# Nanobody design review: a Nocardia phosphopantetheine-binding protein

Target sequence: MANETPTFHIVRQRLSEVLQIDETAIEPEAMLLALPGVDSLRLVEVVVRVENDLGVSLLNQEESLLKVRTVADLADLAELTERSR

Starting nanobody (VHH): QVQLQESGGGLVQAGGSLRLSCAASGTISSINDMGWYRQAPGKERELVAGINKDGSIHYADSVKGRFTISRDNAKNTVYLQMNSLKPEDTAVYYCAVIDIIDGSPLSLKFYWGQGTQVTVSS

Backbone model:
């Protein structure tokens, strides 16, 4: 559902840039920790870039971040946060 | 809970060197990743160098070959040796510690330092 939103495309683009992987390899259901080249430091950089793109705060949402597993989960959290500001 | 103490920033001429240190204190698990991010005015915060719990190291392309990251696990301290500094390296440098918590892929606790200014004059 959310995998074709503007927010999903932003998240996918930042993952592609930071991890240096093709956007077409980043499916909505892909597990974030299964993406090639991923580690915690690079995921934090992705989240920071998404925060800047959307003007939102994500890293301080510790309980919500615990529930994030897939690319779509991160995009859904970002979109929800954007709509709630 | 966790306090990060950064040191080593300052003003230096191009071609010079600086060494940043960041000591983590407080309650932190034995499993963590450490790194340095930087942010220049009007720019995004970017990962400069990282060292994972397993010892894996990575650098941003712009600093590779000039910067060296290391850690002392006994002191929970991460270092960034910055050589051949360029004006483009001017930024606030932030220490980060990521405490790894079991559970989901983003079950991480993030700690940021207050930042230390590095200014490289031409």
């Amino acid at each position: 559902m959310a995998n074709e939103t503007p927010t999903f495309h932003i998240v996918r683009q930042r993952l592609s840039e930071v991890l240096q992987i093709d956007e077409t390899a980043i499916e909505p259901e892909a597990m974030l920790l299964a993406l090639p080249g991923v580690d915690s430091l690079r995921l934090v950089e992705v989240v920071v870039r998404v925060e800047n793109d959307l003007g939102v705060s994500l890293l301080n949402q510790e309980e919500s971040l615990l529930k994030v597993r897939t690319v779509a989960d991160l995009a859904d959290l970002a979109e929800l946060t954007e709509r709630s500001r | 809970q966790v306090q990060l103490q950064e040191s080593g920033g300052g003003l230096v001429q191009a071609g010079g060197s600086l060494r940043l240190s960041c000591a983590a204190s407080g309650t932190i698990s034995s499993i963590n990743d450490m790194g340095w991010y930087r942010q220049a005015p009007g720019k995004e915060r970017e990962l400069v160098a990282g060292i994972n719990k397993d010892g894996s190291i990575h650098y941003a392309d712009s600093v590779k070959g000039r910067f060296t990251i290391s850690r002392d696990n006994a002191k929970n301290t991460v270092y960034l040796q910055m050589n051949s500094l360029k004006p483009e390296d001017t930024a606030v440098y932030y220490c980060a510690v990521i405490d790894i918590i079991d559970g989901s892929p983003l079950s991480l606790k993030f700690y940021w330092g207050q930042g230390t200014q590095v200014t490289v004059s031409s």

The target site is mostly helical. Its S40, L41 and V44 form a central patch, flanked by charged D39, R42 and E45, with hydrophobic L33, L43, L59 and V68 nearby. The nanobody covers the patch with D33 from CDR1, framework Y37 and L47, and I98 from CDR3. Its CDR2 meets target D39 and R42, while the rest of CDR3 reaches the outlying hydrophobic residues.

Every structure and binding effect described here is predicted by computation, not measured. Substitutions are all in the nanobody, numbered sequentially along its chain, and each variant is compared with the working design, the best so far.

## 1. Positions 104 and 106

S104->R and L106->Q, both in CDR3, leave predicted binding about the same. S104 only grazes target L66, V68 and R69, and arginine finds no lasting partner. Glutamine gives up leucine's packing on target L43 and V68, suggesting that these contacts are not essential. The working design stands.

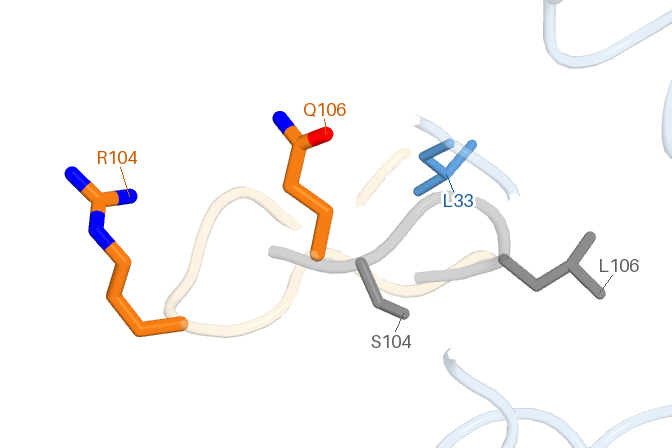
L106->Q and S104->R near target L33, with the old binder laid onto the new pose; old side chains are gray, new ones orange and target residues blue. These views use one predicted model apiece and draw its polar contacts as dashes; the text goes by what most predictions agree on, which may be fewer bonds.

## 2. Positions 52 and 98

With N52->H in CDR2 and I98->F in CDR3, the nanobody is far less likely to bind, by the model. Before the change, N52 hydrogen-bonds to target D39, and I98 rests on target S40, L41 and V44. The variant has no reliable pose and is dropped. Either ring could crowd the interface.

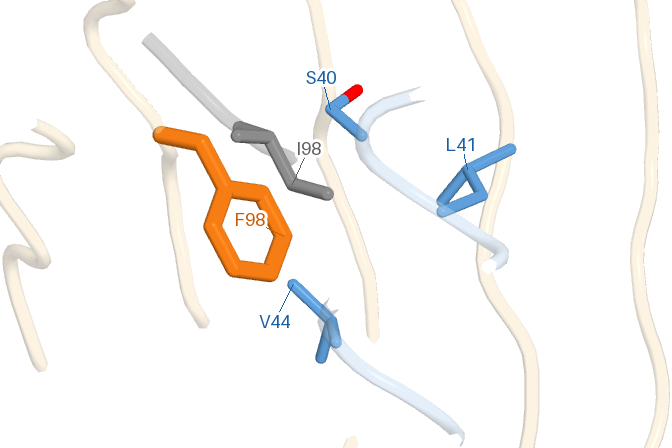
I98->F beside target S40, L41 and V44.

## 3. Positions 107 and 110

The CDR3 substitutions S107->G and F110->G make little difference to the modelled interaction. Neither glycine holds a contact, so the phenyl ring's packing on target V44 and L59 disappears. Nanobody I101 now meets target L66, which may compensate, or the ring may contribute little. Neither change is kept.

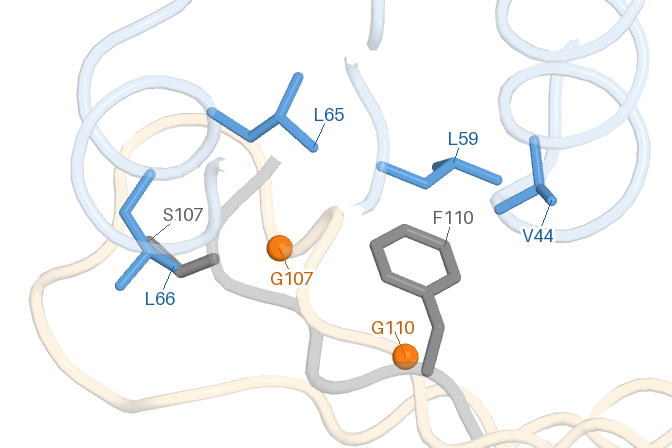
F110->G and S107->G with target V44, L59, L65 and L66.

## 4. Positions 34 and 58

Predicted binding holds level with M34->R in CDR1 and H58->N in CDR2, and the working design is unchanged. Residue 34 only brushes target L41 in either form. Asparagine preserves histidine's hydrogen bond to target D39 but not its packing on target R42, so a smaller polar side chain seems adequate.

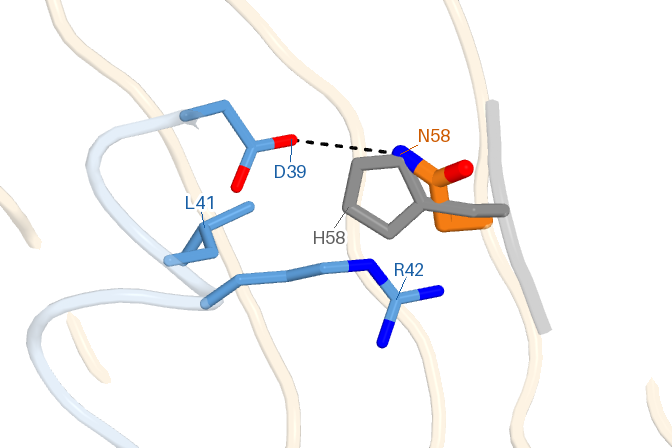
H58->N beside target D39, L41 and R42.

## 5. Position 110

F110->Q, alone in CDR3, is predicted to bind more tightly. Phenylalanine lies against target V44 and L59. Glutamine still packs on that leucine and also hydrogen-bonds to its backbone, a bond that a phenyl ring cannot supply and a plausible source of the gain. Nanobody P105 also picks up target L32. This variant becomes the working design.

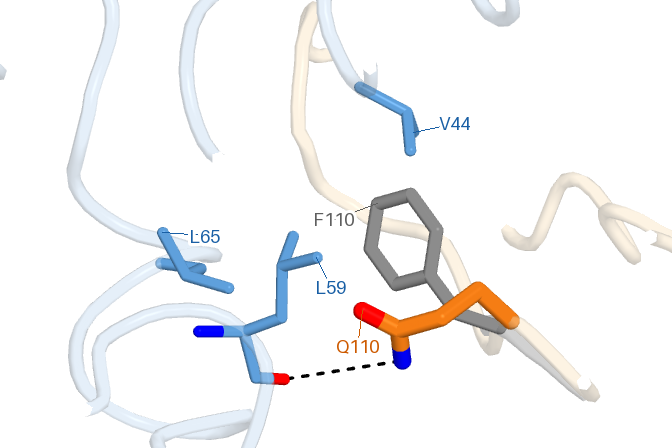
F110->Q with target V44, L59 and L65.

## 6. Positions 98 and 110

The modelled interaction gets much weaker with I98->M and Q110->M in CDR3, and the pair is rejected. Methionine cannot reproduce glutamine's bond to the backbone of target L59, and it is longer and more flexible than the isoleucine on the central patch. No dependable pose emerges to show which matters more.

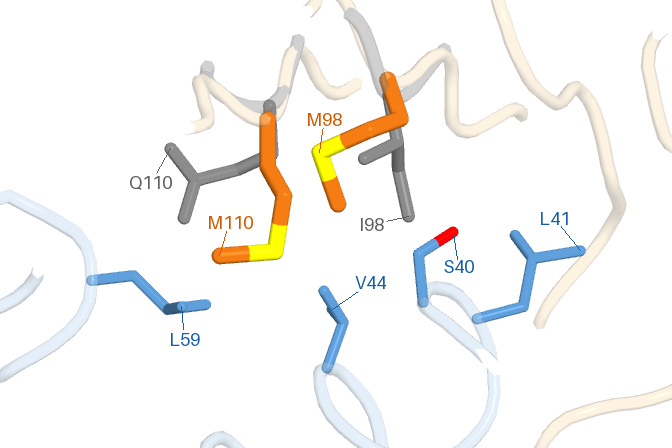
I98->M and Q110->M, laid onto the earlier pose, with target S40, L41, V44 and L59.

## 7. Positions 35 and 108

Combining G35->I in CDR1 with L108->V in CDR3 gives weaker predicted binding. Isoleucine packs on target L41, which glycine hardly reaches, but nanobody Y37 loses its packing and backbone hydrogen bond there. The added bulk may displace a more useful contact. Valine also gives up leucine's contact with target V44, so the cause is uncertain. Both are discarded.

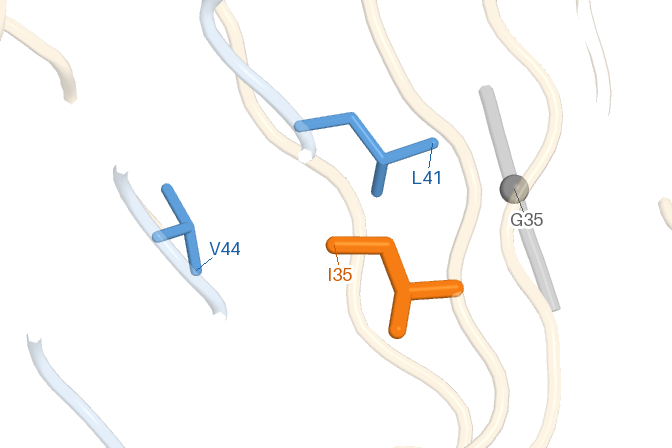
G35->I beside target L41 and V44.

## 8. Positions 98 and 105

I98->V and P105->W in CDR3 leave the nanobody about as likely to bind, by the model. Valine keeps target S40 and V44 but loses L41. Tryptophan only skims target L33, whereas proline packs on target L32, L33 and R69. A smaller branched residue appears tolerable at 98, but the working design stays.

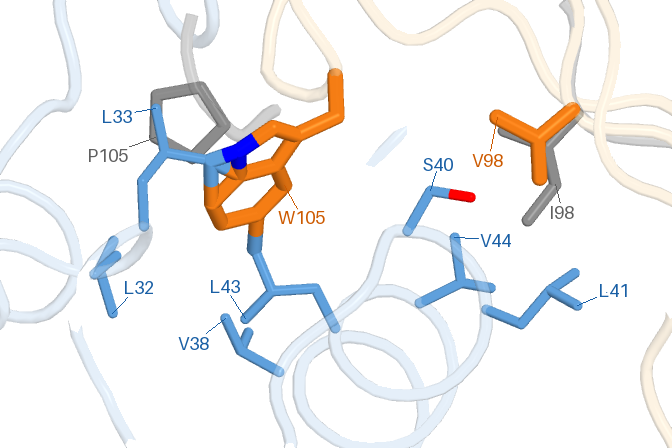
P105->W and I98->V, with the old binder laid onto the new pose, among target L32, L33, V38, S40, L41, L43 and V44.

## 9. Positions 35 and 103

G35->Q in CDR1 plus G103->D in CDR3 is predicted to bind far more weakly and is set aside. The glycines lie just within reach of target L41 and L33, respectively. Polar side chains may fit poorly beside these leucines, though the pose is too uncertain to tell.

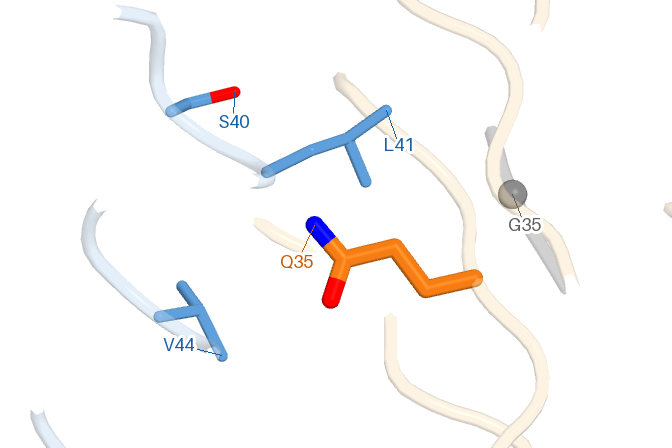
G35->Q near target S40, L41 and V44.

## 10. Positions 50 and 110

Introducing G50->K in CDR2 and Q110->R in CDR3 makes binding much less likely, by the model. G50 borders target L41, and Q110 bonds to the backbone of target L59. Long, charged side chains could be hard to accommodate in either place, but no credible pose is available to check. Neither is adopted.

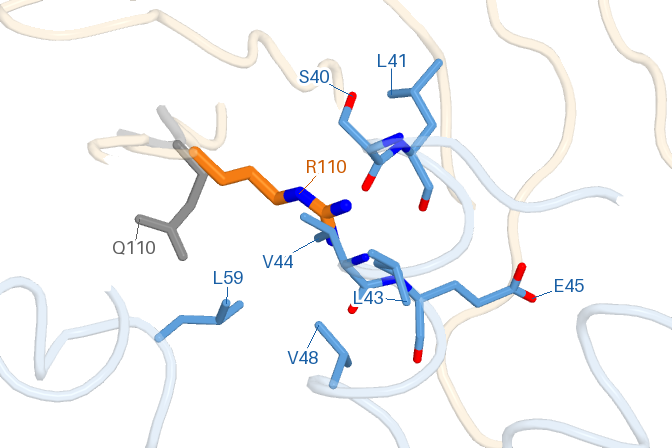
Q110->R, laid onto the earlier pose, with target S40, L41, L43, V44, E45, V48 and L59.

## 11. Positions 35 and 106

G35->I in CDR1, now with L106->F in CDR3, weakens the modelled interaction and is not retained. L106 nestles among target L43, V47, L65 and V68, where a ring might not fit. The new pose is unreliable, but isoleucine beside target L41 is shared with variant 7, which makes it a suspect.

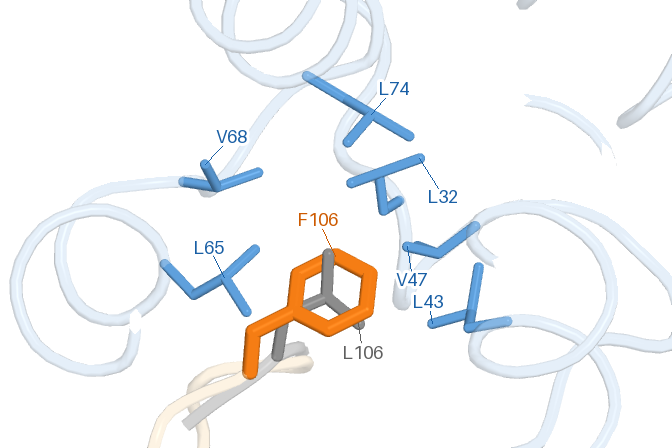
L106->F among target L32, L43, V47, L65, V68 and L74.

## 12. Position 106

L106->I in CDR3 has no appreciable effect on predicted binding. Isoleucine keeps target L43 and trades target V47, L65 and V68 for L33. This part of the loop seems able to settle against the hydrophobic surface in different ways. Leucine remains.

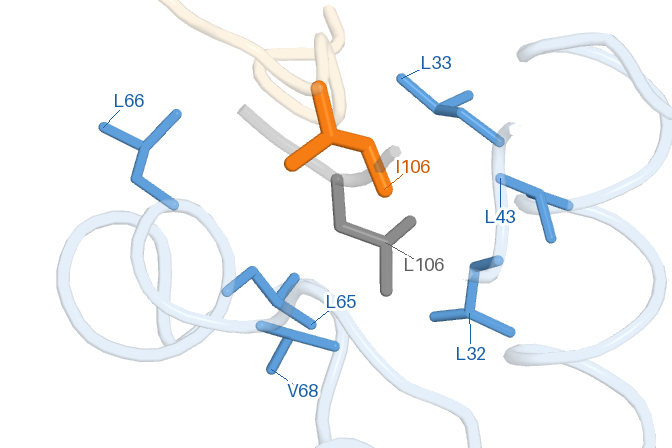
L106->I, with the old binder laid onto the new pose, near target L32, L33, L43, L65, L66 and V68.

## 13. Positions 104 and 110

With S104->N and Q110->V in CDR3, the modelled interaction gets stronger. Residue 104 exchanges a hydrogen bond to target R69 for packing on target L66. Valine gives up the backbone bond to target L59 but packs on both L59 and V44, and nanobody Y37 regains that valine too. Compact hydrophobic packing may offset the lost bonds, although neither substitution is isolated. Both enter the working design.

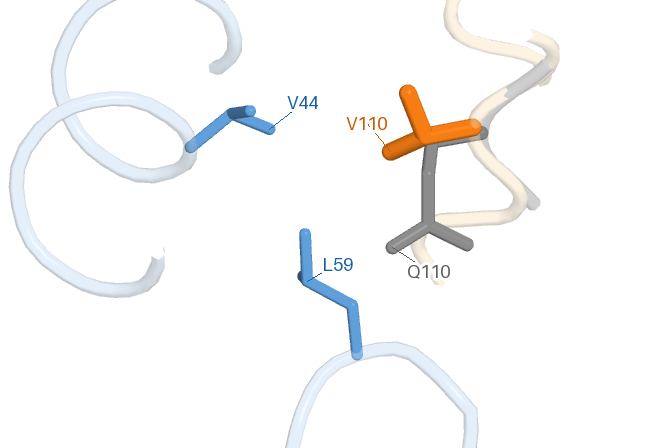
Q110->V beside target V44 and L59.

## 14. Positions 98 and 106

Predicted binding becomes far weaker with I98->F and L106->A in CDR3. Phenylalanine still reaches target S40, L41 and V44, but the pose shifts and nanobody Y37 loses its hold on target L41 and E45. Alanine sheds leucine's packing on target L33 and V68. Since glutamine at 106 is tolerated, crowding at 98 is the likelier explanation. The variant is dropped.

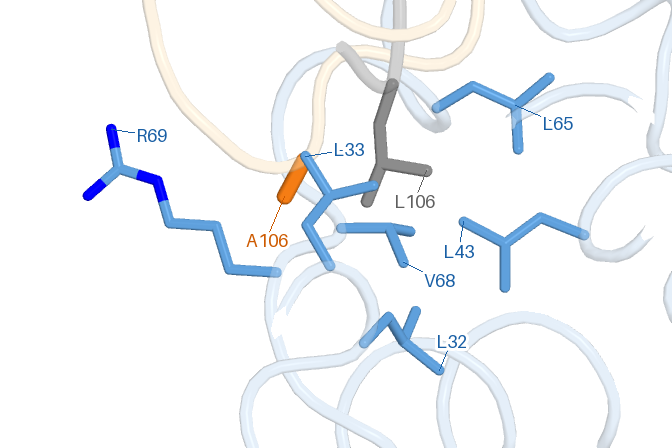
L106->A with target L32, L33, L43, L65, V68 and R69.

## 15. Positions 52 and 100

N52->F in CDR2 and I100->L in CDR3 make the nanobody more likely to bind, by the model. Phenylalanine replaces the hydrogen bond to target D39 with packing on both D39 and L41, while residue 100 goes from no stable contact to grazing target S40. Salt bridges to target R49 and E62 are lost. Extra cover for target L41 may explain the gain, but the substitutions are only tested together. Both are carried forward.

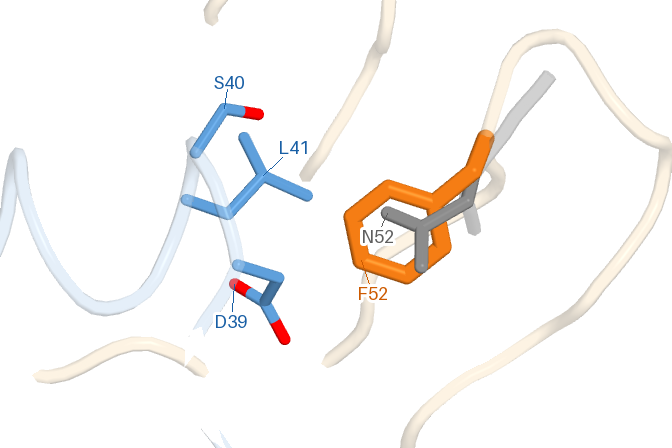
N52->F with target D39, S40 and L41.

## 16. Positions 34 and 58

The pairing of M34->L in CDR1 and H58->T in CDR2 is predicted to bind more tightly and becomes the working design. Residue 34 stays marginal to target L41. Threonine packs on and hydrogen-bonds to target R42, as histidine does by this stage, so the local contacts do not explain the gain. Farther away, nanobody K109 recovers its salt bridge with target E62.

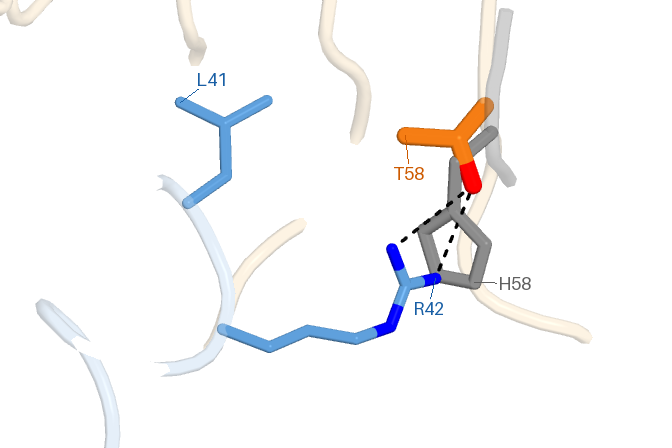
H58->T beside target L41 and R42.

## 17. Position 98

I98->Y in CDR3 greatly weakens the modelled interaction and is rejected. Isoleucine's seat on target S40, L41 and V44 gives way to an unresolved pose. Here the substitution is isolated, and together with the phenylalanine, methionine and valine variants it suggests that only a compact side chain fits.

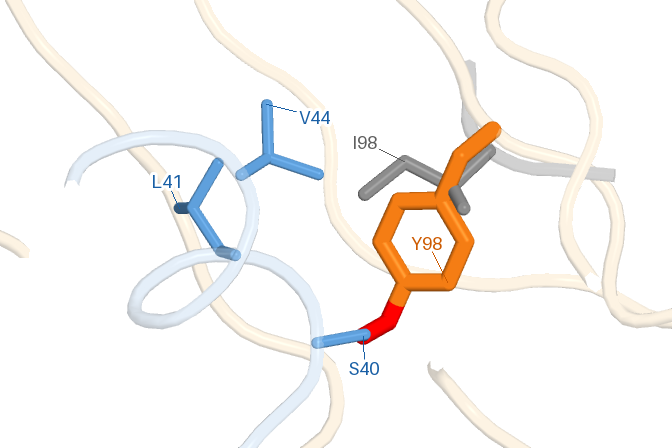
I98->Y with target S40, L41 and V44.

## 18. Positions 52 and 105

By the model, F52->A in CDR2 with P105->L in CDR3 is much less likely to bind. Alanine loses the ring's packing on target D39 and L41, and residue 105 moves from target L33 to R69. The pose shifts, adding backbone hydrogen bonds to target L66 and V68 but breaking bonds to target E45 and E62. Tryptophan at 105 is tolerated, so suspicion falls mainly on the missing ring. The working design stands.

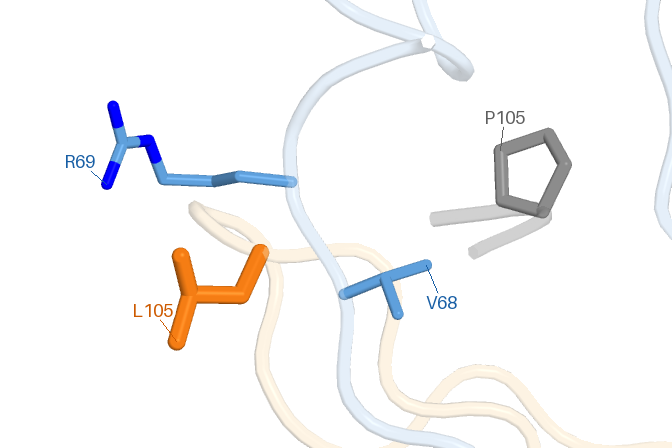
P105->L, with the old binder laid onto the new pose, near target V68 and R69.

## 19. Positions 35 and 58

G35->R in CDR1 and T58->D in CDR2 give far weaker predicted binding, and neither is kept. Aspartate might be expected to suit target R42, threonine's partner, but target D39 is also close and could repel it. Arginine brings bulk and charge beside target L41. Without a trustworthy pose, both explanations remain tentative.

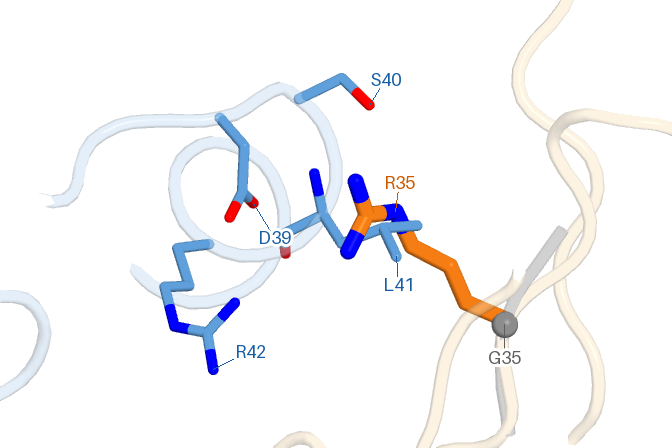
G35->R, laid onto the earlier pose, with target D39, S40, L41 and R42.

## The resulting design

The best design is variant 16: QVQLQESGGGLVQAGGSLRLSCAASGTISSINDLGWYRQAPGKERELVAGIFKDGSITYADSVKGRFTISRDNAKNTVYLQMNSLKPEDTAVYYCAVIDLIDGNPLSLKVYWGQGTQVTVSS

It carries M34->L, N52->F, H58->T, I100->L, S104->N and F110->V. It is predicted to bind far more tightly than the starting nanobody, and its interface is modelled with confidence.

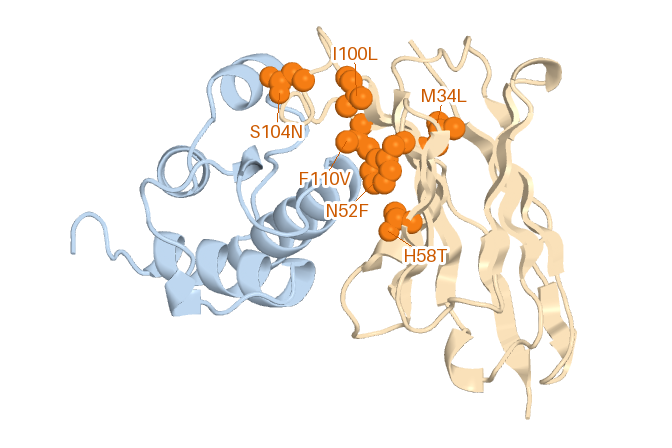
The final complex, with the target pale blue, the nanobody pale orange and side chains that differ from the start as orange spheres.

## What this target wants

The predictions favor close, uncrowded packing around target S40, L41 and V44. That means a compact branched residue at nanobody 98, with Y37, L47 and F52 around target L41 and D33 hydrogen-bonding to target S40. The last three supporting positions other than 52, namely 33, 37 and 47, are never varied, so their case rests on contacts alone.

Toward the edges, the model favors valine or glutamine at nanobody 110 against target L59, and accepts a small, neutral polar residue at 58 near target R42. Nanobody E44 and K109 form salt bridges with target R14 and E62, while positions 104 to 107 tolerate several changes.

The predictions argue against aromatic residues at nanobody 98 and against replacing G35, where every side chain tried accompanies weaker modelled binding, always alongside another substitution. Alanine at 52, lysine at 50 and arginine at 110 also warrant caution, though none is tested alone.